Mutations in a minibinder against a YbaK domain protein

The target is a YbaK/aminoacyl-tRNA synthetase-associated domain-containing protein from Alphaproteobacteria, and the binder has 64 residues. All structures and binding outcomes here are computer predictions, not measurements.

Target sequence: MPASEKELFALLDQLHITHQTVEHPPLFTVQDGRDWHDKIPGLHCKNLFMKDKKDKIWLIVMPGDKRAHISALERAIGSARLSFGKPELLLEVLGITPGSVTPFALMNDTMSKGGRRCTVVLDSDMMQAPLVNFHPLRNDASTSLPASDLLKFIKALSYDPLIVNCGQWVEEHLRS

Starting binder: MSEQEKKNEKENLKDALEILKGLKEQGLKHWAVYLYENIYGAFEVIPEELKELYEELEKYVNEN

Predicted starting complex, target first:
């Protein structure tokens, strides 16, 4: 069974992580997401679920306003050639419902011989943010927490994340 | 970026757009929006051969 929001919050509380959740409508379009970015505390982030040619699975967490230069990212993290993970793999590994991709879903990445399936990458600029926000395993809310506490959460799940520069900040007019 | 890296980035965009097209065909719009947001802004120049597909899929993820 995939983890629930209640189980997520219980784990955050057990780790003494202060968090705040804002409810919003489900974000059905790209524009819906943009309309809410300024209303939610913390840096808006995106989550690149990727696979490389050696079948290693990567979750790359970075600011929404940075552009991931995939070839540069491959060099920075030491991966084989990356491609975007398909929805079937994302559901299998992270148990996520549509529209709720989040590093909190690492709770669902099952332990096995050889460890967790995902390798986690955190963007170095994101790690300087006072607050970041992510979906709390549902698509109509966003949970804010300090970036340092996101790292604490991820380490508590037995990951050893890489912290690297994942890309370049995008000019705002190029986004429209 | 080297010429090989430019070729790899073009191939990555093509692969992402093919996945996105499949999501549209299956009516999986929330996944399509997710994927589009991850590739949005990643490319300053859309290769000529991918422009029509890119614009079709961009329209899809932006319509209500």
């Amino acid at each position: 069974m995939p983890a629930s929001e209640k189980e997520l919050f219980a784990l955050l509380d057990q780790l003494h992580i202060t968090h705040q959740t804002v409810e919003h409508p489900p974000l059905f379009t790209v524009q819906d997401g943009r309309d809410w970015h300024d209303k939610i505390p913390g840096l808006h982030c995106k989550n690149l679920f990727m696979k490389d040619k050696k079948d290693k699975i990567w979750l790359i967490v970075m600011p929404g306003d940075k552009r991931a230069h995939i070839s540069a990212l491959e060099r920075a993290i030491g991966s084989a050639r990356l491609s975007f993970g398909k929805p079937e793999l994302l559901l299998e590994v992270l148990g996520i419902t549509p529209g709720s991709v989040t590093p909190f879903a690492l709770m669902n990445d099952t332990m096995s011989k050889g460890g967790r399936r995902c390798t986690v990458v955190l963007d170095s600029d994101m790690m300087q943010a006072p607050l970041v926000n992510f979906h709390p395993l549902r698509n109509d809310a966003s949970t804010s927490l300090p970036a340092s506490d996101l790292l604490k959460f991820i380490k508590a799940l037995s990951y050893d994340p890489l912290i690297v520069n994942c890309g370049q900040w995008v000019e705002e007019h190029l986004r429209s | 970026m080297s010429e090989q890296e430019k070729k790899n980035e073009k191939e990555n965009l093509k692969d992402a757009l093919e996945i996105l097209k499949g999501l549209k065909e299956q009516g999986l719009k929330h996944w399509a929006v997710y994927l589009y947001e991850n590739i949005y802004g990643a490319f300053e120049v859309i290769p000529e051969e991918l422009k029509e597909l890119y614009e079709e899929l961009e329209k899809y993820v932006n319509e209500n």

The binder's first helix runs past target Ile70, Arg75, Arg81 and Phe84. Its second helix stretches from His30 and Trp31, beside target Pro98, through Tyr34 and Asn38, at target Asn47, to Gly41, at target Arg67. The third helix meets target Val30.

Each step mutates the reference, the best design so far, and is judged against it. Residues belong to the binder unless marked as the target's.

Step 1. Problem: Is predicted binding diminished in the p.Tyr34Ile variant? Solution: Yes, diminished. In helix 2, Tyr34 hydrogen-bonds to the backbone of target Asn47 and Phe49 and rests against target Leu90 and Val101. The variant cannot be placed reliably, plausibly because isoleucine lacks both the reach and the hydroxyl. Tyr34 stays.

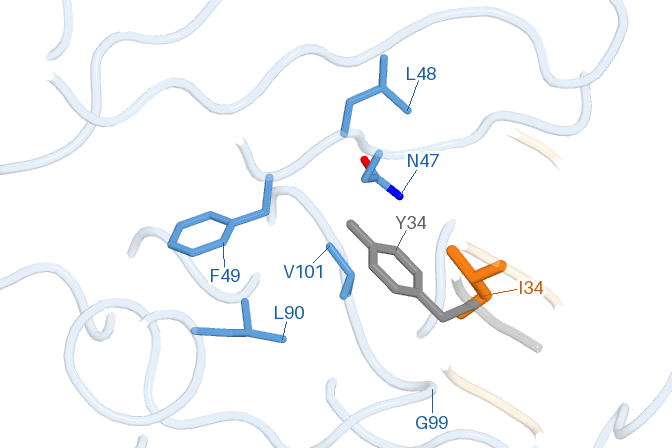
The p.Tyr34Ile site, with the old side chain gray, the new one orange, and target residues including Asn47, Phe49 and Val101 blue. Dashes in these pictures mark polar contacts in a single prediction; the discussion ignores those that don't recur across predictions.

Step 2. Problem: How does p.Lys29Ile + p.Asn62Trp look for binding? Solution: Poor; predicted binding deteriorates. Lys29 in helix 2 and Asn62 in helix 3 only graze the target stretch from Phe28 to Gln31. With two hydrophobic replacements, no dependable pose emerges to show which is responsible. Both are dropped.

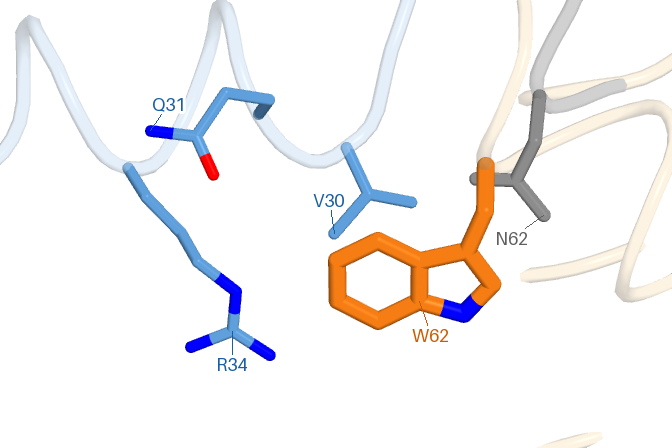
p.Asn62Trp beside target Val30, Gln31 and Arg34.

Step 3. Problem: Does p.Gly41Ser hurt binding? Solution: No, it is predicted to help. Gly41 offers only a backbone hydrogen bond to target Arg67. Serine touches and hydrogen-bonds to target Lys46, while Tyr40 takes over the backbone bond. A small hydroxyl-bearing side chain seems well suited to this charged neighbour. Ser41 enters the reference.

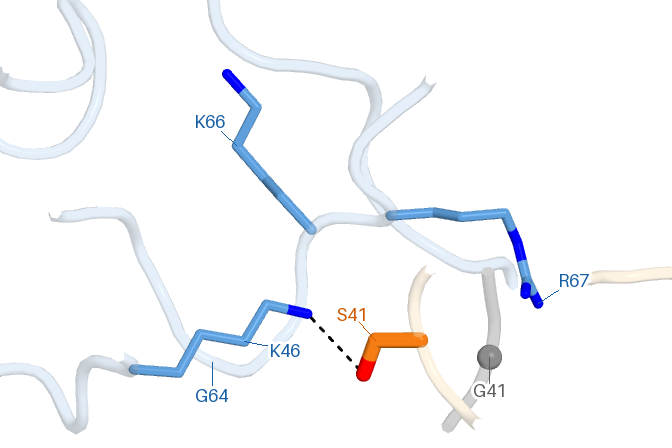
p.Gly41Ser with target Lys46, Gly64, Lys66 and Arg67.

Step 4. Problem: Is modelled binding diminished in the p.Ala42Gln variant? Solution: Yes, greatly. Ala42, at the end of helix 2, lightly brushes target Arg67, Ala68 and Phe84. Glutamine leaves the binder's placement uncertain, perhaps because a long polar group is hard to accommodate with the present neighbours. The reference stands.

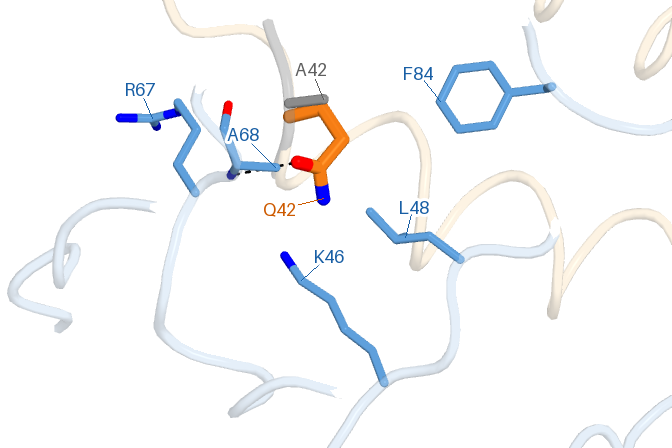
p.Ala42Gln among target Lys46, Leu48, Ala68 and Phe84.

Step 5. Problem: How does p.Tyr34Leu + p.Ser41Asn look for binding? Solution: Very poor; predicted binding deteriorates sharply. No convincing complex forms in the model. Leucine cannot supply tyrosine's side-chain hydrogen bonds, and asparagine may fit target Lys46 less well than serine, but the two effects cannot be separated. Neither is kept.

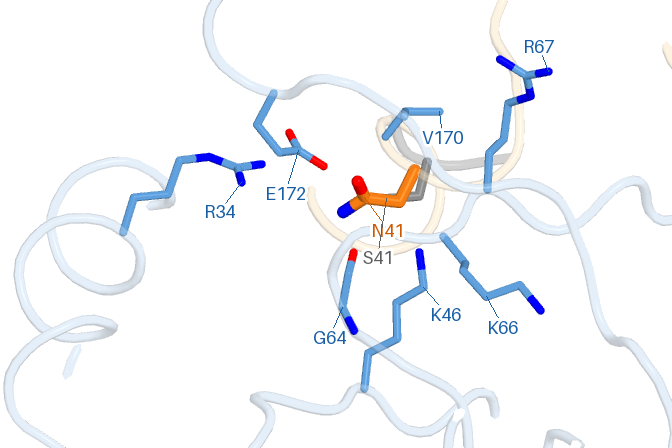
p.Ser41Asn with target Arg34, Lys46 and Arg67.

Step 6. Problem: Does p.Tyr36Trp + p.Ala42Phe hurt binding? Solution: No, computed binding is essentially unchanged. Phe42 reaches much further than alanine, into a hydrophobic pocket that includes target Leu48, Met50, Ile70 and Leu73. Meanwhile Trp36, also in helix 2, largely gives up tyrosine's contact with target Val30. Gain and loss may cancel, and the reference stays.

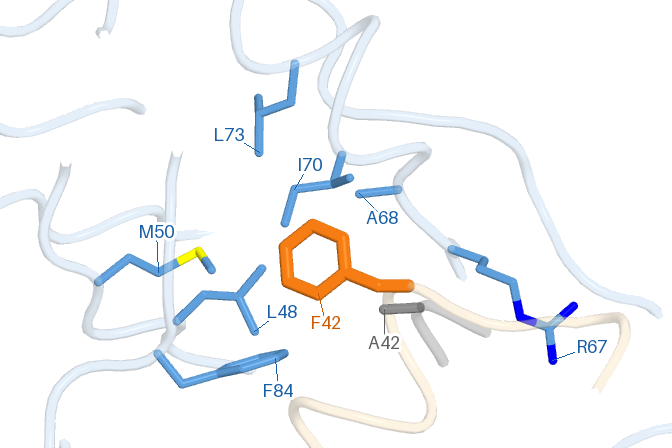
p.Ala42Phe among target Leu48, Met50, Ile70 and Leu73.

Step 7. Problem: Is predicted binding diminished in the p.His30Ala + p.Trp31Tyr variant? Solution: No; it is enhanced. Tyr31 keeps tryptophan's contacts with target Pro87, Leu90 and Pro98, adds target Lys86, and hydrogen-bonds to the backbone of target Gly85. Ala30 still meets target Pro98 but loses histidine's other contacts, including a hydrogen bond to target Asn139. The new bond may contribute, though neither mutation is tested alone. Both are carried forward.

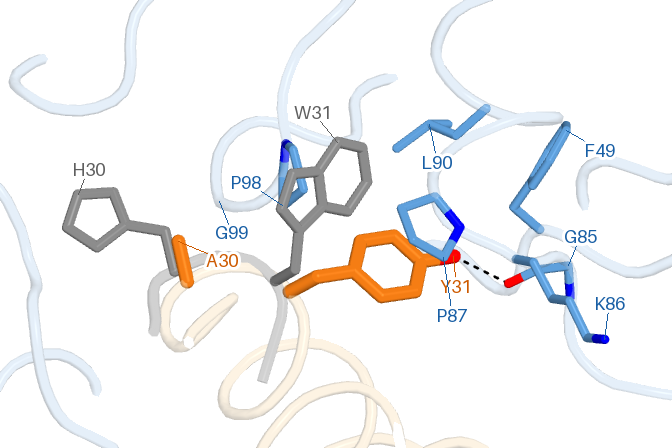
p.His30Ala + p.Trp31Tyr with target Gly85, Pro87, Leu90 and Pro98.

Step 8. Problem: How does p.Asn38Ile + p.Ala42Gln look for binding? Solution: Promising: predicted binding improves. Ile38 keeps asparagine's contact with target Phe84 and adds target Lys46 and Leu48. Where Ala42 now touches target Ile70, Gln42 hydrogen-bonds to target Lys46 and the backbone of target Ala68. Since the same glutamine fares badly in step 4, its value apparently depends on context, either Ile38 or the changes at positions 30 and 31. Both mutations join the reference.

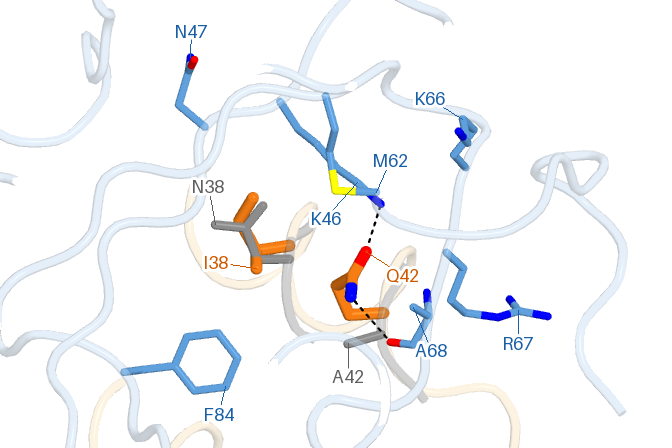
p.Asn38Ile + p.Ala42Gln with target Lys46, Ala68 and Phe84.

Step 9. Problem: Does p.Tyr31Met + p.Glu44Arg hurt binding? Solution: Yes, it hurts predicted binding badly. Met31 touches target Pro98 instead of tyrosine's partners, target Pro87 and Leu90. In the loop after helix 2, Arg44 trades packing against target Arg67 for hydrogen bonds to target Arg67, His69 and Gln168. Losing the ring, or bringing two positive charges together, may outweigh those bonds. Both are discarded.

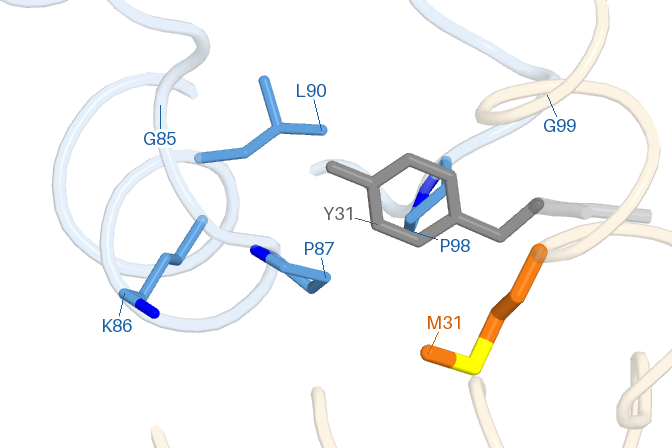
p.Tyr31Met near target Pro87, Leu90 and Pro98.

Step 10. Problem: Is computed binding diminished in the p.Ala30Met + p.Tyr31Ile variant? Solution: Yes, severely. The reference sets Ala30 against target Phe28 and Tyr31 against target Pro87 and Leu90, whereas the variant has no trustworthy placement. Added bulk at 30 and the missing tyrosine are both possible causes. The reference holds.

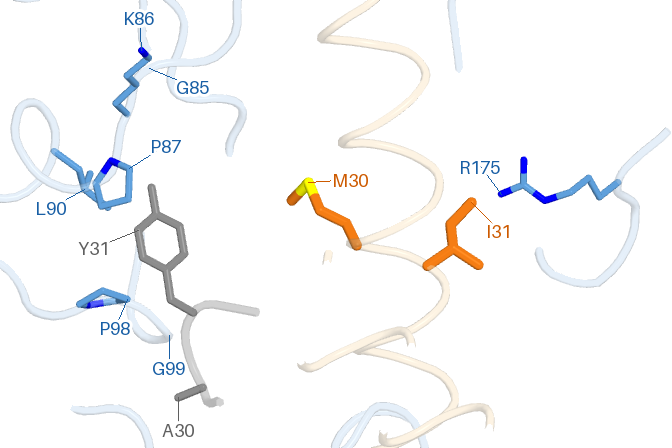
p.Ala30Met + p.Tyr31Ile laid onto the earlier design's pose, with target Pro87, Leu90 and Pro98.

Step 11. Problem: How does p.Phe43Gln + p.Tyr54Trp look for binding? Solution: Very poor; modelled binding falls steeply. Loop residue Phe43 lies against target Phe84, while Gln43 makes only a backbone hydrogen bond to target Arg67, and Gln42 loses target Leu48. Lost aromatic packing is a reasonable suspect. Position 54 in helix 3 has no lasting target contact either way, but tryptophan could disturb the binder's fold. Neither is retained.

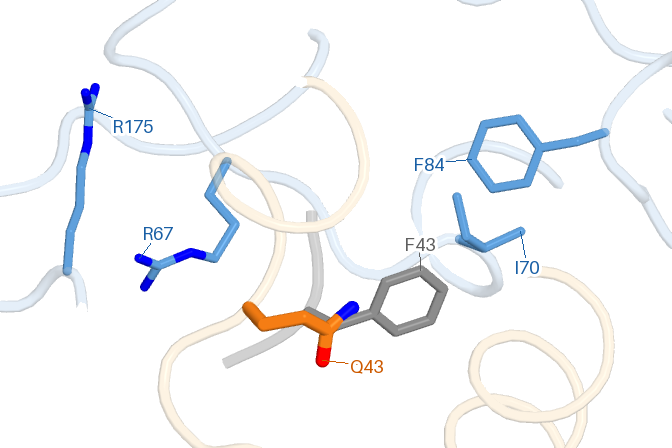
p.Phe43Gln with target Arg67, Ile70 and Phe84.

Step 12. Problem: Does p.Tyr40Glu hurt binding? Solution: No, predicted binding is about the same. Tyr40 in helix 2 leans on target Arg175, whereas glutamate only skims target Arg67 and Arg175, forming no salt bridge despite its charge. This ring appears dispensable, but without a gain the reference keeps it.

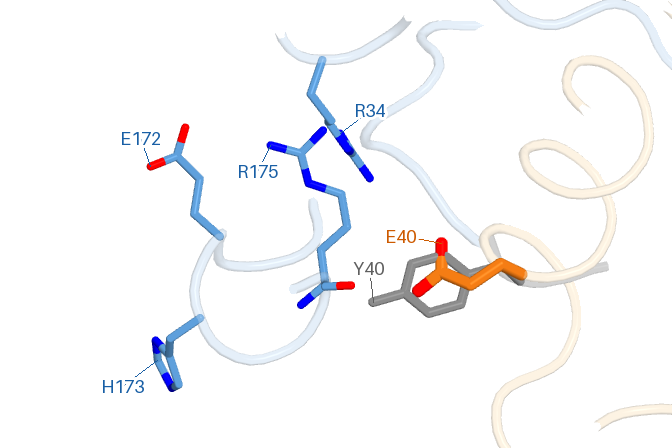
p.Tyr40Glu near target Arg34, Glu172, His173 and Arg175.

Step 13. Problem: Is predicted binding diminished in the p.Gln42Tyr variant? Solution: Yes, diminished. Tyrosine spreads onto target Met62, Ile70 and Leu73 but forfeits glutamine's hydrogen bonds to target Lys46 and Ala68. Tyr31 and Tyr34 also lose packing. In this setting, extra hydrophobic contact seems not to repay those losses, and Gln42 stays.

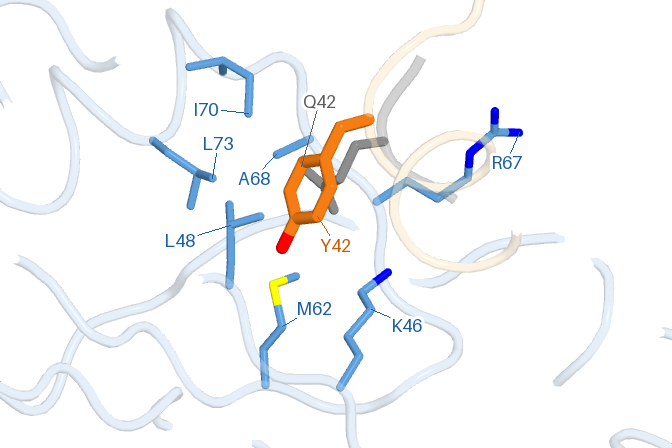
p.Gln42Tyr among target Lys46, Met62, Ala68 and Ile70.

Step 14. Problem: How does p.Glu5Asp + p.Gln42Leu look for binding? Solution: Very poor; computed binding deteriorates greatly. In helix 1, Asp5 preserves the contact with target Ser71 and the salt bridge to target Arg75. Leu42 nestles against target Leu48, Ala68 and Ile70 and gains a backbone hydrogen bond, but loses both of glutamine's. That echoes step 13, although a cost from Asp5 cannot be excluded. Both are dropped.

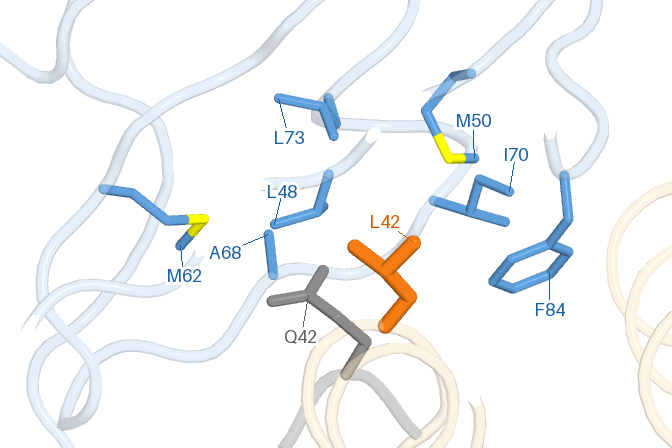
p.Gln42Leu among target Leu48, Ala68 and Ile70.

Step 15. Problem: Does p.Glu9Gln hurt binding? Solution: No, modelled binding is essentially unchanged. Glu9 in helix 1 touches target His69 and hydrogen-bonds to the backbone of target Ile70. Neutral glutamine makes no persistent contact, suggesting that these interactions matter little or are offset by shifts elsewhere along the helix. Glu9 remains.

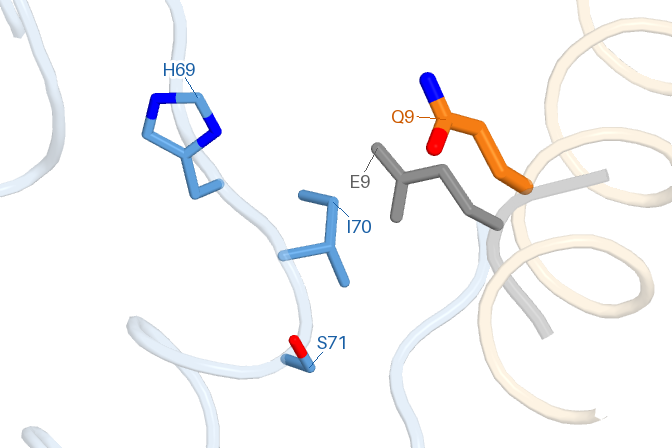
p.Glu9Gln beside target His69, Ile70 and Ser71.

Step 16. Problem: Is predicted binding diminished in the p.Glu44Gln variant? Solution: No, it is undiminished, though no better. Glutamine keeps glutamate's packing against target Arg67 and adds a hydrogen bond to it, so a negative charge seems optional here. The reference is unchanged.

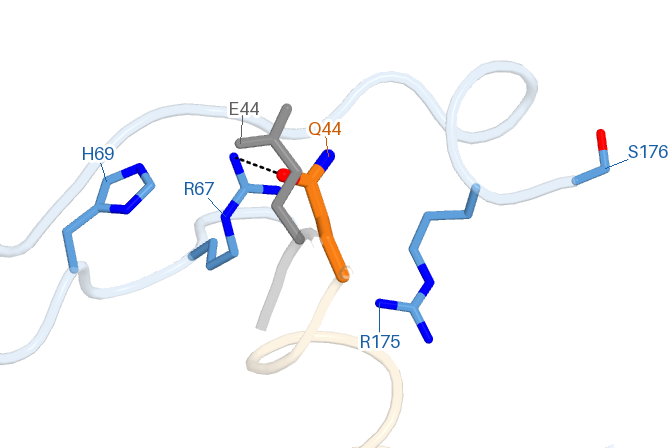
p.Glu44Gln with target Arg67, His69 and Arg175.

Step 17. Problem: How does p.Tyr31Phe look for binding? Solution: Very poor; predicted binding drops sharply. Only the hydroxyl is removed from the ring beside target Pro87 and Leu90, yet the binder can no longer be positioned reliably. A polar role is plausible, but the bond to target Gly85 from step 7 does not persist in the reference, so the contacts do not fully explain the loss. Tyr31 stays.

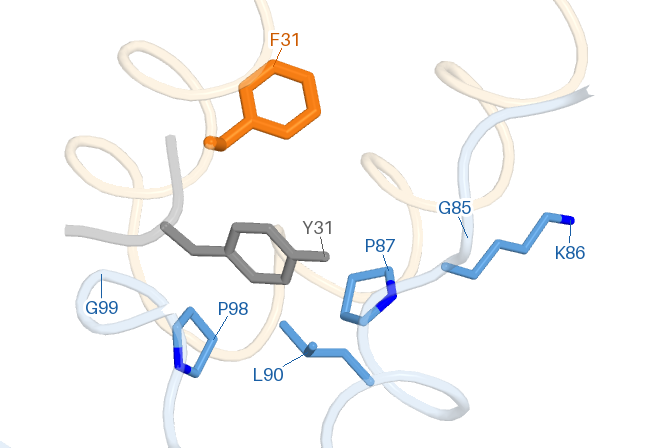
p.Tyr31Phe laid onto the earlier design's pose, with target Gly85, Pro87 and Leu90.

Step 18. Problem: Does p.Leu35Phe hurt binding? Solution: No, it is expected to help. Leu35 in helix 2 has no consistent target contact, and phenylalanine merely brushes target Pro98 and Gly99. However, Ile19 and Leu23 now meet target Pro98, and Tyr31 meets target Thr97, while Met1 and Glu9 lose contacts. The larger ring may act indirectly, adjusting how the helices sit. Phe35 enters the reference.

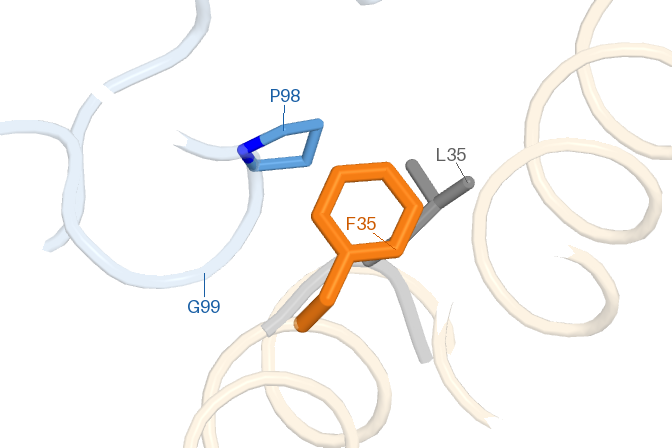
p.Leu35Phe beside target Pro98 and Gly99.

Step 19. Problem: Is computed binding diminished in the p.Ile19His + p.Ala30Lys variant? Solution: Yes, greatly. In helix 1, His19 exchanges isoleucine's packing against target Pro87 and Pro98 for contact with target Lys86 and a hydrogen bond to target Glu88. Lys30 retains little of alanine's contact with target Phe28, which Lys29 also loses. Polar groups may suit these nonpolar surfaces poorly, though each mutation's share is unknown. Neither is kept.

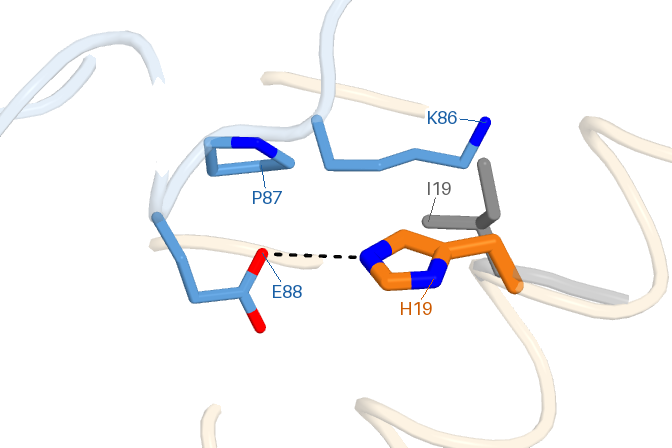
p.Ile19His, with the old binder laid onto the new pose, near target Lys86, Pro87 and Glu88.

The best design overall is that of step 18, carrying p.His30Ala + p.Trp31Tyr + p.Leu35Phe + p.Asn38Ile + p.Gly41Ser + p.Ala42Gln. Its interface is modelled with confidence, and its predicted binding is far better than the starting design's.

Final binder: MSEQEKKNEKENLKDALEILKGLKEQGLKAYAVYFYEIIYSQFEVIPEELKELYEELEKYVNEN

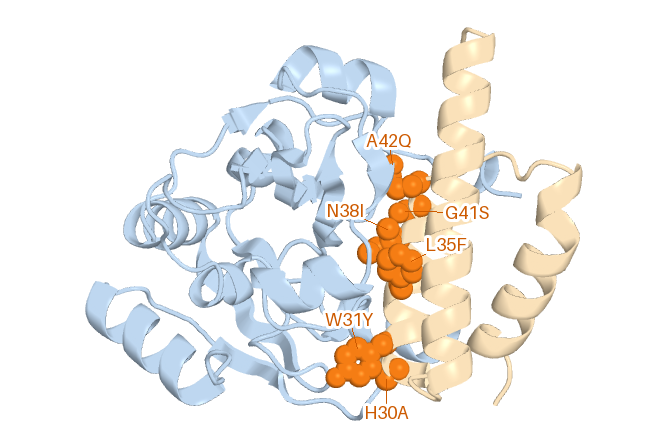
The whole final complex, with the target pale blue, the binder pale orange, and side chains that differ from the start as orange spheres.

The predictions favor an interface carried by helix 2, with tyrosines at 31 and 34. Their exact partners are less certain, since they shift between models: in the final one, Tyr31 lies along target Thr97, Gly99 and Ser100, and Tyr34 hydrogen-bonds to target His135 and Asn139. Near target Lys46, the favored side chains form hydrogen bonds: serine at 41 and glutamine at 42, the latter succeeding only in designs that also carry Ala30, Tyr31 and Ile38.

Around this core, the predictions favor phenylalanine at 35 and, on evidence from paired mutations, nonpolar Ile19, Ala30 and Phe43 against the target's prolines and phenylalanines. Positions 9, 40 and 44 tolerate the single polar substitutions tried. The predictions argue against replacing either key tyrosine, even with phenylalanine at 31, and against trading an established Gln42's hydrogen bonds for hydrophobic bulk.